Reshaping a nanobody against a DUF1844 protein

A phenylalanine projected from one of the target's helices, with two tyrosines and a second phenylalanine nearby. This aromatic patch belonged to a DUF1844 domain-containing protein from Cyanophyceae, and the binder was a nanobody. All structures and effects on binding described here were computed predictions, not measurements.

Target sequence: MPMTYDEILTKIGTSQIPIEFATTPGRAFILIAQLQLALRCPGNTGESAAIALQIIEGLTNAICFHIPEARELIEQGQNPAYDVTRDYFEAEFPSKGGDRS

Starting nanobody: QVQLVESGGGSVQAGGSLRLSCAASGSTFLINGMGWFRQAPGKEREGVAALIKADGYKYYANSVKGRFTVSLDNAKNTVYLQMNSLKPEDTALYYCAAIVAYYGSSGTAEPIAYWGQGTQVTVSA

Here is the predicted structure of the unmutated complex.
Amino acid sequence: MPMTYDEILTKIGTSQIPIEFATTPGRAFILIAQLQLALRCPGNTGESAAIALQIIEGLTNAICFHIPEARELIEQGQNPAYDVTRDYFEAEFPSKGGDRS
Amino acid sequence: QVQLVESGGGSVQAGGSLRLSCAASGSTFLINGMGWFRQAPGKEREGVAALIKADGYKYYANSVKGRFTVSLDNAKNTVYLQMNSLKPEDTALYYCAAIVAYYGSSGTAEPIAYWGQGTQVTVSA
């Protein structure tokens, strides 16, 4: 018999099987930066915020195991996604740059 | 991996107002910035207004400053362009863009721009 919707949700919620995946330090760094942005939004509190902080720490530790010099940059909030986006828009709006409202 | 759908275009008399909307779907968590560009017949596409998601830093073309306002609703992944005091010179096809940072084979972060299909704005004298 196929599992019902509720049975599938219960299995997801109760399984203790670890989830593993592989990525690169550059992709992990971008994900860290995006999670940090999400945590700054109003309303990102509680369990989802706690999970995001745990993922940030795990990715940071993984990067820093291989590249110890990266820890200070990550903890200072360096954000390559911000930088490339800023550079893209500054090329499109070159005469005045940006404006904070 | 990001789809953008613009709406809100149309025809209006000079001095009027329009509000454009652009709803993002797909891998929207990865979006780092959103903005509006326009292209009039026989002209190059130009930036109109944009913002960086992280801190809300905004860009405006000089020709629209004080008249247009860009804003973002993070919960809906929707960027808006409020266009006031419209002029015939604002007539163009308006495109929404979303910028995603990507680490490719180059080893450095690079921007990828996703574009909507555009929405026409026509301002009559």
């Amino acid at each position: 018999m196929p599992m019902t919707y509720d049975e599938i949700l219960t299995k997801i919620g109760t399984s203790q099987i670890p989830i593993e995946f592989a990525t690169t330090p550059g992709r992990a760094f971008i994900l860290i930066a995006q999670l940090q942005l999400a945590l700054r939004c109003p309303g990102n509190t509680g369990e989802s915020a706690a999970i995001a902080l745990q993922i940030i720490e795990g990715l940071t530790n993984a990067i820093c195991f291989h590249i110890p010099e990266a820890r200070e940059l990550i903890e200072q909030g360096q954000n390559p996604a911000y930088d490339v986006t800023r550079d893209y828009f500054e090329a499109e709006f070159p005469s005045k740059g940006g404006d904070r409202s | 991996q990001v789809q953008l759908v613009e709406s809100g275009g149309g025809s209006v008399q000079a001095g009027g107002s329009l509000r454009l909307s652009c709803a993002a779907s797909g891998s929207t968590f990865l979006i780092n910035g959103m903005g509006w560009f326009r292209q009039a017949p026989g002209k190059e596409r130009e930036g109109v207004a944009a913002l960086i998601k992280a801190d809300g830093y905004k860009y405006y073309a000089n020709s629209v400053k004080g008249r247009f306002t860009v804003s973002l609703d993070n919960a809906k992944n929707t960027v808006y362009l409020q266009m006031n005091s419209l002029k015939p010179e604002d007539t163009a096809l308006y495109y929404c863009a979303a910028i995603v940072a990507y680490y490719g084979s180059s080893g450095t972060a690079e921007p990828i721009a996703y574009w909507g299909q555009g929405t026409q704005v026509t301002v009559s004298a």

Residues are numbered sequentially along each chain, not by an antibody scheme. In the starting model, the nanobody's CDR2 and CDR3 loops surrounded that phenylalanine, the target's Phe89, and reached its neighbours Tyr82, Tyr88 and Phe93. CDR1 lay along another helix, around the target's Gln34. Each candidate was made by swapping nanobody residues in the parent, the best design up to that point, and was compared with it.

1. The first candidate carried glycine in place of Ala54 and arginine in place of Gly56 in CDR2, with tryptophan in place of Ile99 in CDR3; it was predicted to bind less readily. Ala54 had rested on the target's Leu37 and Tyr82, and Ile99 on its Thr85, Tyr88 and Phe89. Tryptophan may have crowded that spot, but the candidate could not be placed reliably, so no single swap could be blamed. The parent stayed.

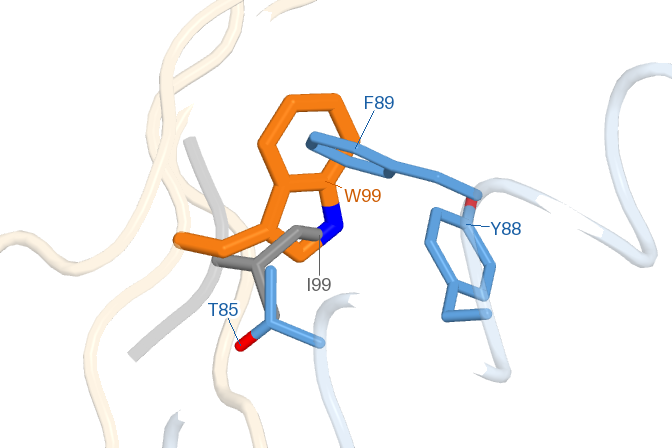
Tryptophan (new side chain, orange) in place of Ile99 (old, gray), beside the target's Thr85, Tyr88 and Phe89 (blue). These views use one predicted model apiece and draw its polar contacts as dashes; the text counts only contacts that most of the models share.

2. With isoleucine in place of Gly33 (CDR1), Tyr57 (CDR2) and Pro111 (CDR3), the complex was predicted to form far less readily. Gly33 had just grazed the target's Thr85 and Phe89, Tyr57 had touched Gly98 in its tail, and Pro111 had leaned on its Tyr88. No dependable pose emerged, though a branched side chain at position 33 may have lacked room. The swaps were dropped.

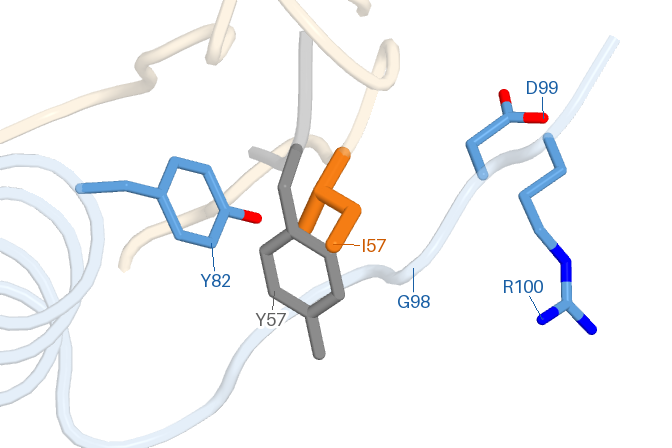
Isoleucine in place of Tyr57, with the target's Tyr82, Gly98, Asp99 and Arg100.

3. Against the parent, histidine in place of Tyr57, with leucine in place of Tyr102 and serine in place of Tyr103 in CDR3, likely won on binding. His57 left the target's tail and brushed its Tyr82, while Leu102 remained peripheral. Tyr103 had covered the target's Gly26, Ile30 and Pro80; the smaller serine met Arg27 and Ile30. CDR1 also resettled, giving up backbone hydrogen bonds to the target's Gln34 as the nanobody's Phe29 moved from Leu31 toward Ala38 and Asn44, and its Asn32 reached Leu37. All three swaps entered the new parent.

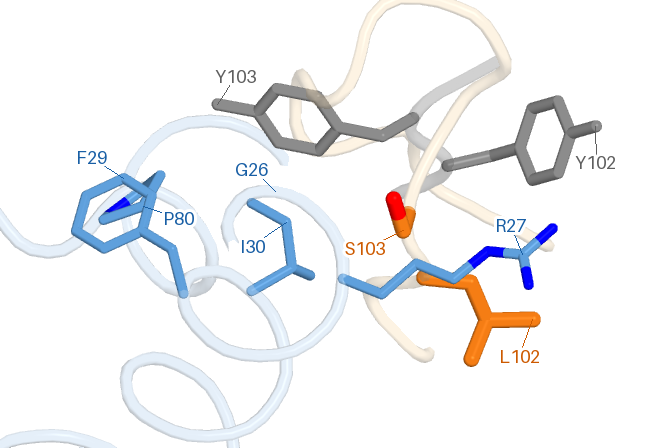
Serine in place of Tyr103 and leucine in place of Tyr102, near the target's Gly26, Arg27, Ile30 and Pro80.

4. After isoleucine went in place of Phe29, proline in place of Leu30 and glutamate in place of Ile99, the nanobody likely bound far more loosely. Leu30, in CDR1, had hydrogen-bonded to the target's Gln34 through its backbone, which proline could have disturbed. Glutamate would have put a charge against the target's Tyr88 and Phe89. Without a trustworthy pose these remained guesses, and the parent stood.

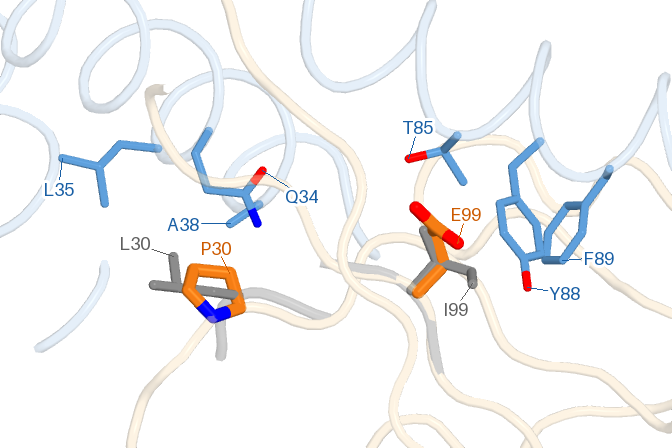
Glutamate in place of Ile99 and proline in place of Leu30, overlaid on the parent's pose near the target's Gln34, Tyr88 and Phe89.

5. The next candidate had only leucine in place of Ala113, in CDR3; it was expected to bind less readily. Both side chains touched the target's Tyr88, and the nanobody's Ala101 gained contact with Val84. However, CDR1 lost its hold on the target's Leu37, Ala38 and Asn44, suggesting that the extra bulk had tilted the nanobody. Alanine was kept.

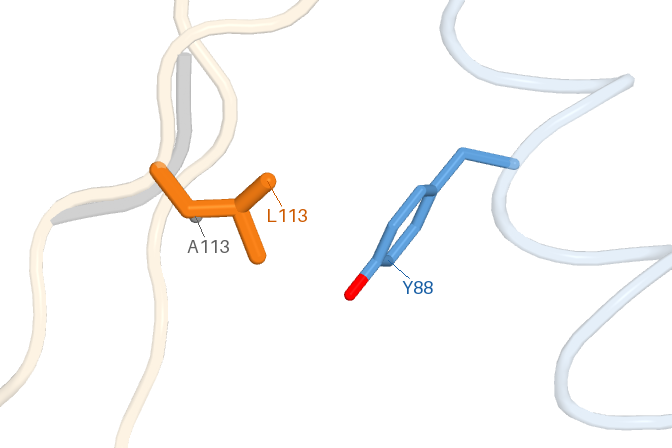
Leucine in place of Ala113 beside the target's Tyr88, with the parent overlaid on the new pose.

6. Upon the return of tyrosine in place of Ser103, the modelled complex formed less readily. The ring met the target's Gly26 and Ile30 but not Arg27. The nanobody's Phe29 regained its backbone bond to Gln34 yet left Asn44, while its Asn32 lost both Leu37 and a hydrogen bond to Thr85. This lone reversal suggested that serine had contributed to the earlier gain, perhaps by letting CDR1 settle. Serine stayed.

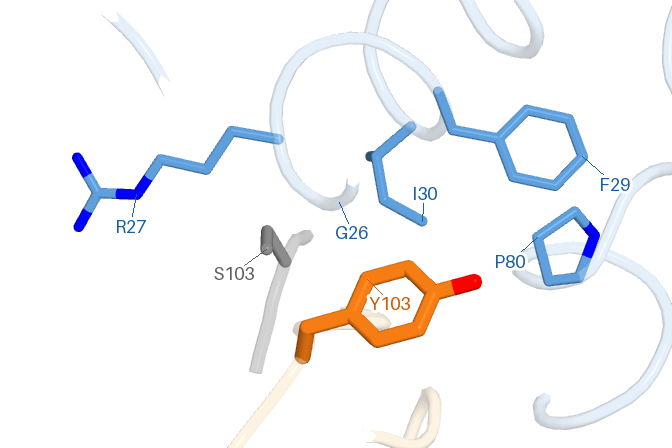
Tyrosine in place of Ser103, near the target's Gly26, Arg27 and Ile30.

7. Set against the parent, leucine in place of Asp55 in CDR2 likely lost on binding by a wide margin. Aspartate had both lain against the target's Tyr82 and hydrogen-bonded to it. Leucine, though similar in size, cannot make that side-chain bond. The candidate had no reliable pose, but a single swap pointed to this polar pairing as important, and aspartate was retained.

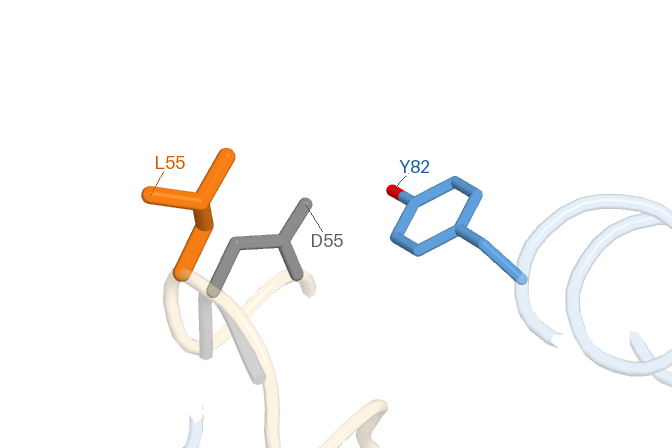
Leucine in place of Asp55, overlaid on the parent's pose beside the target's Tyr82.

8. With glutamine in place of Gly33, aspartate in place of Ala54 and proline in place of Lys58, the nanobody likely bound much more loosely. Ala54 had sat against the target's Leu37 and Arg40, while Lys58, in CDR2, had no regular partner. Crowding at 33 or 54, or a backbone distorted by proline, could each have been responsible; the placement was too uncertain to tell. None was kept.

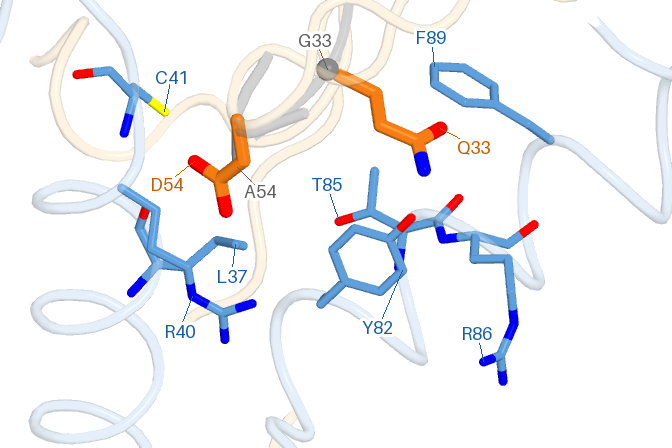
Aspartate in place of Ala54 and glutamine in place of Gly33, overlaid on the parent's pose near the target's Leu37, Arg40, Thr85 and Phe89.

9. This candidate took glutamine in place of both Phe29 and Leu30, and alanine in place of Pro111; it was predicted to bind far less readily. Alanine preserved the contacts with the target's Val84 and Tyr88, but neither glutamine held on to the target. CDR2 also slipped from the target's Arg40 and Cys41. Removing the hydrophobic side chains from CDR1 seemed the likelier cause, and the parent remained.

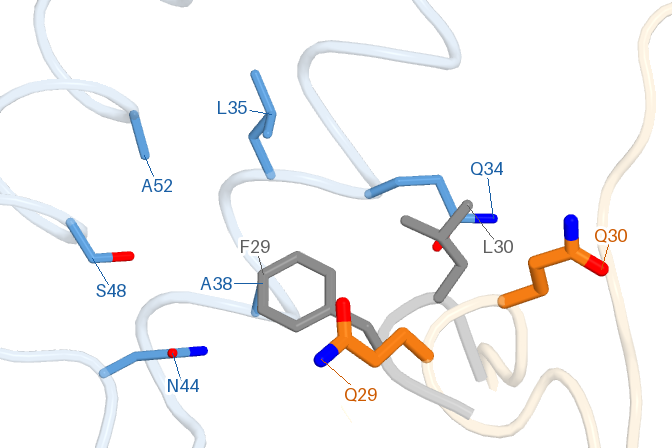
Glutamine in place of Phe29 and Leu30, near the target's Gln34, Leu35, Ala38 and Asn44.

10. Given glutamine in place of Asn32, arginine in place of Lys53 (CDR2) and tyrosine in place of His57, the complex was predicted to form less readily. Gln32 kept the hydrogen bond to the target's Gln34 but not the one to Thr85. Arg53 touched the target's Leu37, whereas lysine had touched Cys41, and Tyr57 bonded to the backbone of its Gly98. The nanobody's Ala54 left Leu37 and Arg40, and its Phe29 left Asn44. New contacts with the tail apparently did not compensate, and the set was discarded.

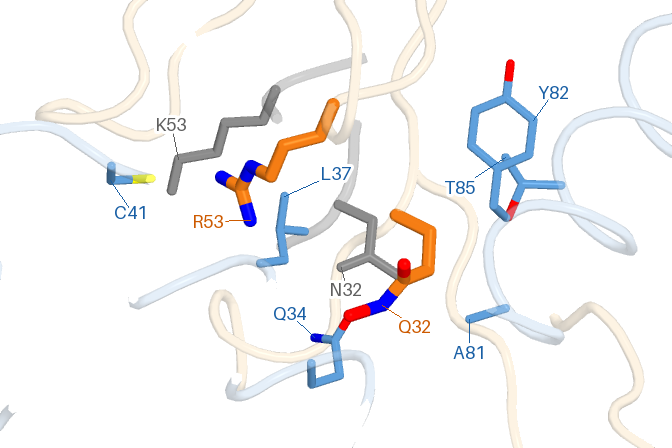
Glutamine in place of Asn32 and arginine in place of Lys53, near the target's Gln34, Leu37, Cys41 and Thr85.

11. Against the parent, leucine in place of Ala50, arginine in place of Lys58 and asparagine in place of Tyr59, all in CDR2, likely tied on binding. Leu50 added the target's Glu90 to alanine's partners, Phe89 and Phe93. Asn59 gave up tyrosine's contact with Phe89 but hydrogen-bonded to Glu90, and Arg58 stayed unengaged. The nanobody's framework Arg45 formed a salt bridge with the target's Glu92, while its Ile52 lost Phe89. Gains and losses seemed to cancel, so the parent stayed.

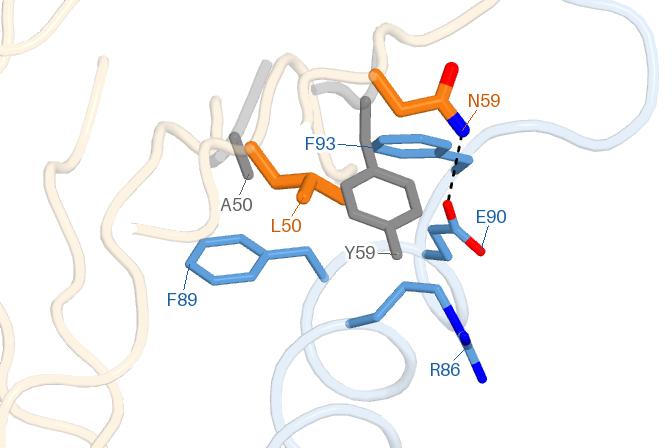
Asparagine in place of Tyr59 and leucine in place of Ala50, near the target's Phe89, Glu90 and Phe93, with the parent overlaid on the new pose.

12. After phenylalanine went in place of Leu30, glutamine in place of Asn32 and threonine in place of Ile52, the nanobody likely bound far more loosely. Ile52, in CDR2, had nestled among the target's Tyr82, Arg86 and Phe89, where threonine offered less hydrophobic surface. Glutamine may again have upset the hydrogen bonding at position 32. No credible pose separated these explanations, and the swaps were dropped.

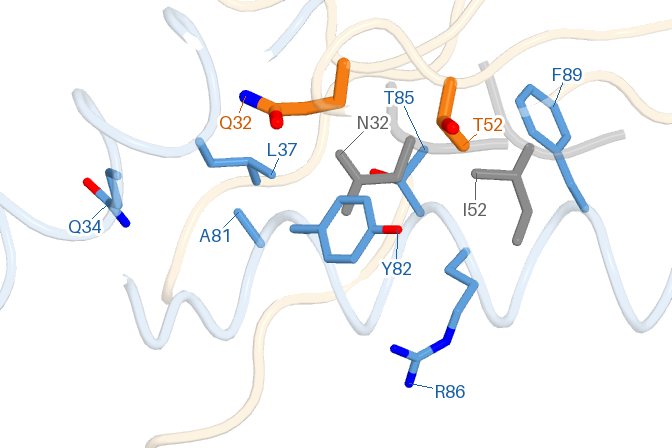
Threonine in place of Ile52 and glutamine in place of Asn32, near the target's Gln34, Tyr82, Thr85 and Phe89.

13. Another candidate carried just tyrosine in place of Asn32; it was expected to bind much less readily. Asparagine had bridged two target helices by hydrogen-bonding to Gln34 and Thr85. Tyrosine touched both residues, plus Ala81 and Tyr82, but bonded to neither, and the nanobody's Phe29 and Ala54 lost contacts. Together with the glutamine candidates, this suggested that the spot suited a short polar side chain. Asparagine stayed.

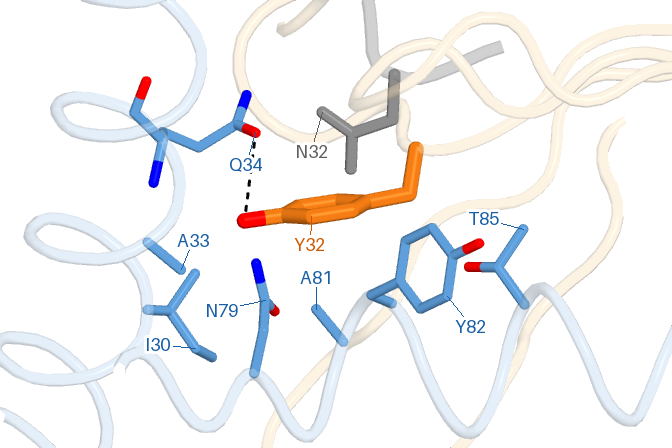
Tyrosine in place of Asn32, among the target's Gln34, Ala81, Tyr82 and Thr85.

14. With leucine in place of Ala50, tyrosine in place of Ser103 and leucine in place of Gly107, the complex was computed to form far less readily. Gly107, in CDR3, had skimmed the target's Gly26 and Ile30, close to Ser103. The pose was unreliable, but Leu50 had appeared in a tie and Tyr103 had been unfavorable alone, so crowding near the target's Ile30 was plausible. The parent was retained.

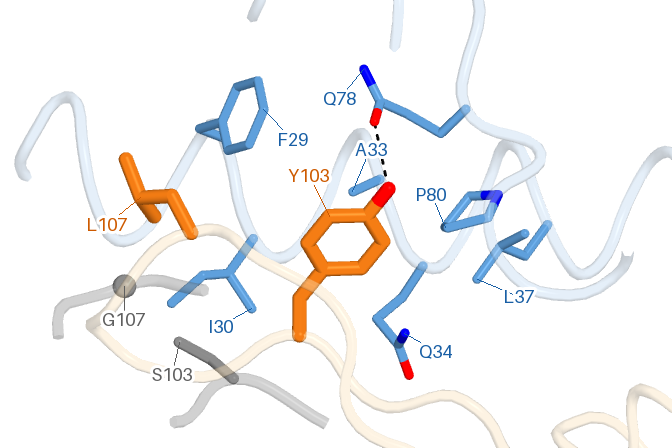
Tyrosine in place of Ser103 and leucine in place of Gly107, near the target's Ile30, Gln34 and Pro80.

15. Compared with the parent, glutamate in place of Ala54, with glutamine in place of Thr108 and phenylalanine in place of Glu110 in CDR3, likely lost heavily on binding. Thr108 and Glu110 had only brushed the target's Ile30 and Val84, respectively. Glutamate might have paired with the target's Arg40, yet, as with aspartate, no dependable pose appeared. The contacts could not explain the loss, and nothing was carried forward.

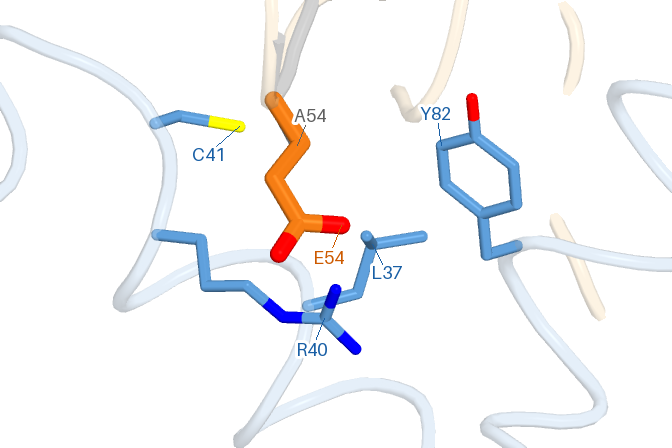
Glutamate in place of Ala54, overlaid on the parent's pose near the target's Leu37, Arg40 and Cys41.

16. After isoleucine went in place of Phe29, valine in place of Ala50 and glutamine in place of Ile99, the nanobody likely bound much more loosely. Ala50 and Ile99 had both met the target's Phe89, while the nanobody's Phe29 had lain on Ala38 and Asn44. Their replacements could not be placed with confidence, leaving a poorer fit at either patch possible. The parent stood.

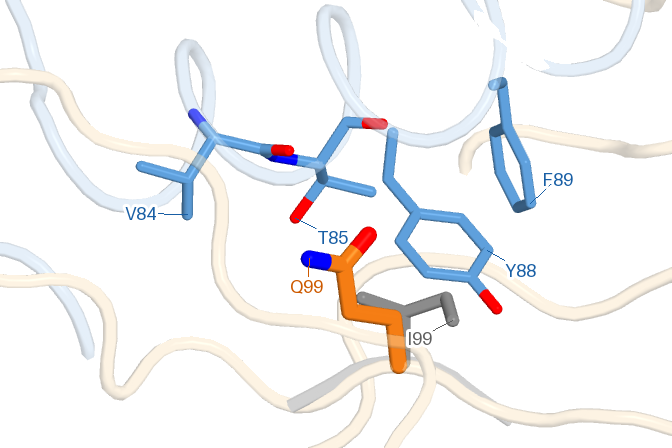
Glutamine in place of Ile99, overlaid on the parent's pose near the target's Thr85, Tyr88 and Phe89.

17. This candidate had arginine alone in place of Lys53; it was predicted to bind more readily. Arginine kept lysine's contact with the target's Cys41 and added a hydrogen bond to Asn44, probably helped by its longer reach and extra donors. The nanobody's Phe29 also gained a backbone bond to Asn44 and contact with Ala49. The loss in candidate 10 therefore likely came from the accompanying swaps or the combination. Arginine was kept.

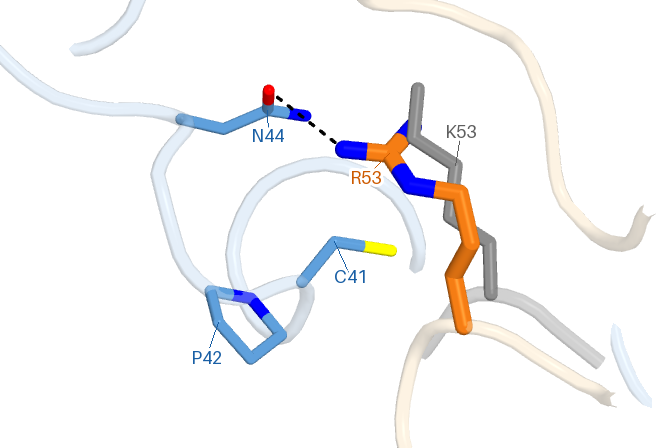
Arginine in place of Lys53, beside the target's Cys41, Pro42 and Asn44.

Candidate 17 was the best design overall, carrying Arg53, His57, Leu102 and Ser103. Its predicted binding was far better than the starting nanobody's, although the interface was modelled with only moderate confidence.

Final nanobody: QVQLVESGGGSVQAGGSLRLSCAASGSTFLINGMGWFRQAPGKEREGVAALIRADGHKYYANSVKGRFTVSLDNAKNTVYLQMNSLKPEDTALYYCAAIVALSGSSGTAEPIAYWGQGTQVTVSA

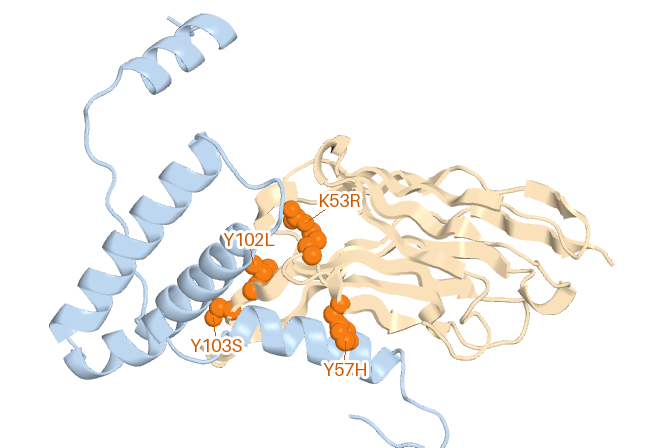
The final complex, with the target pale blue, the nanobody pale orange and the side chains changed from the start as orange spheres.

The predictions favored a binder that covered the target's aromatic patch while holding the region from Gln34 to Asn44. Single swaps gave the clearest guidance on the nanobody: asparagine at 32 to bridge the target's Gln34 and Thr85, aspartate at 55 for its Tyr82, and arginine at 53 for its Cys41 and Asn44. Small side chains were preferred at 103, beside the target's Ile30, and at 113, beside its Tyr88.

Less directly, the models favored the nanobody's hydrophobic Ile52 and Ile99 around the target's Phe89, its Phe29 against Ala38 and the neighbouring helix, and its small Gly33 and Ala54. These were only ever swapped in groups. Positions 50 and 59 tolerated a joint change, and bonds to the target's tail appeared dispensable. The predictions argued against adding bulk at close contacts, trading hydrogen-bonding side chains for greasy or bulky ones, and putting polar residues at the hydrophobic anchors.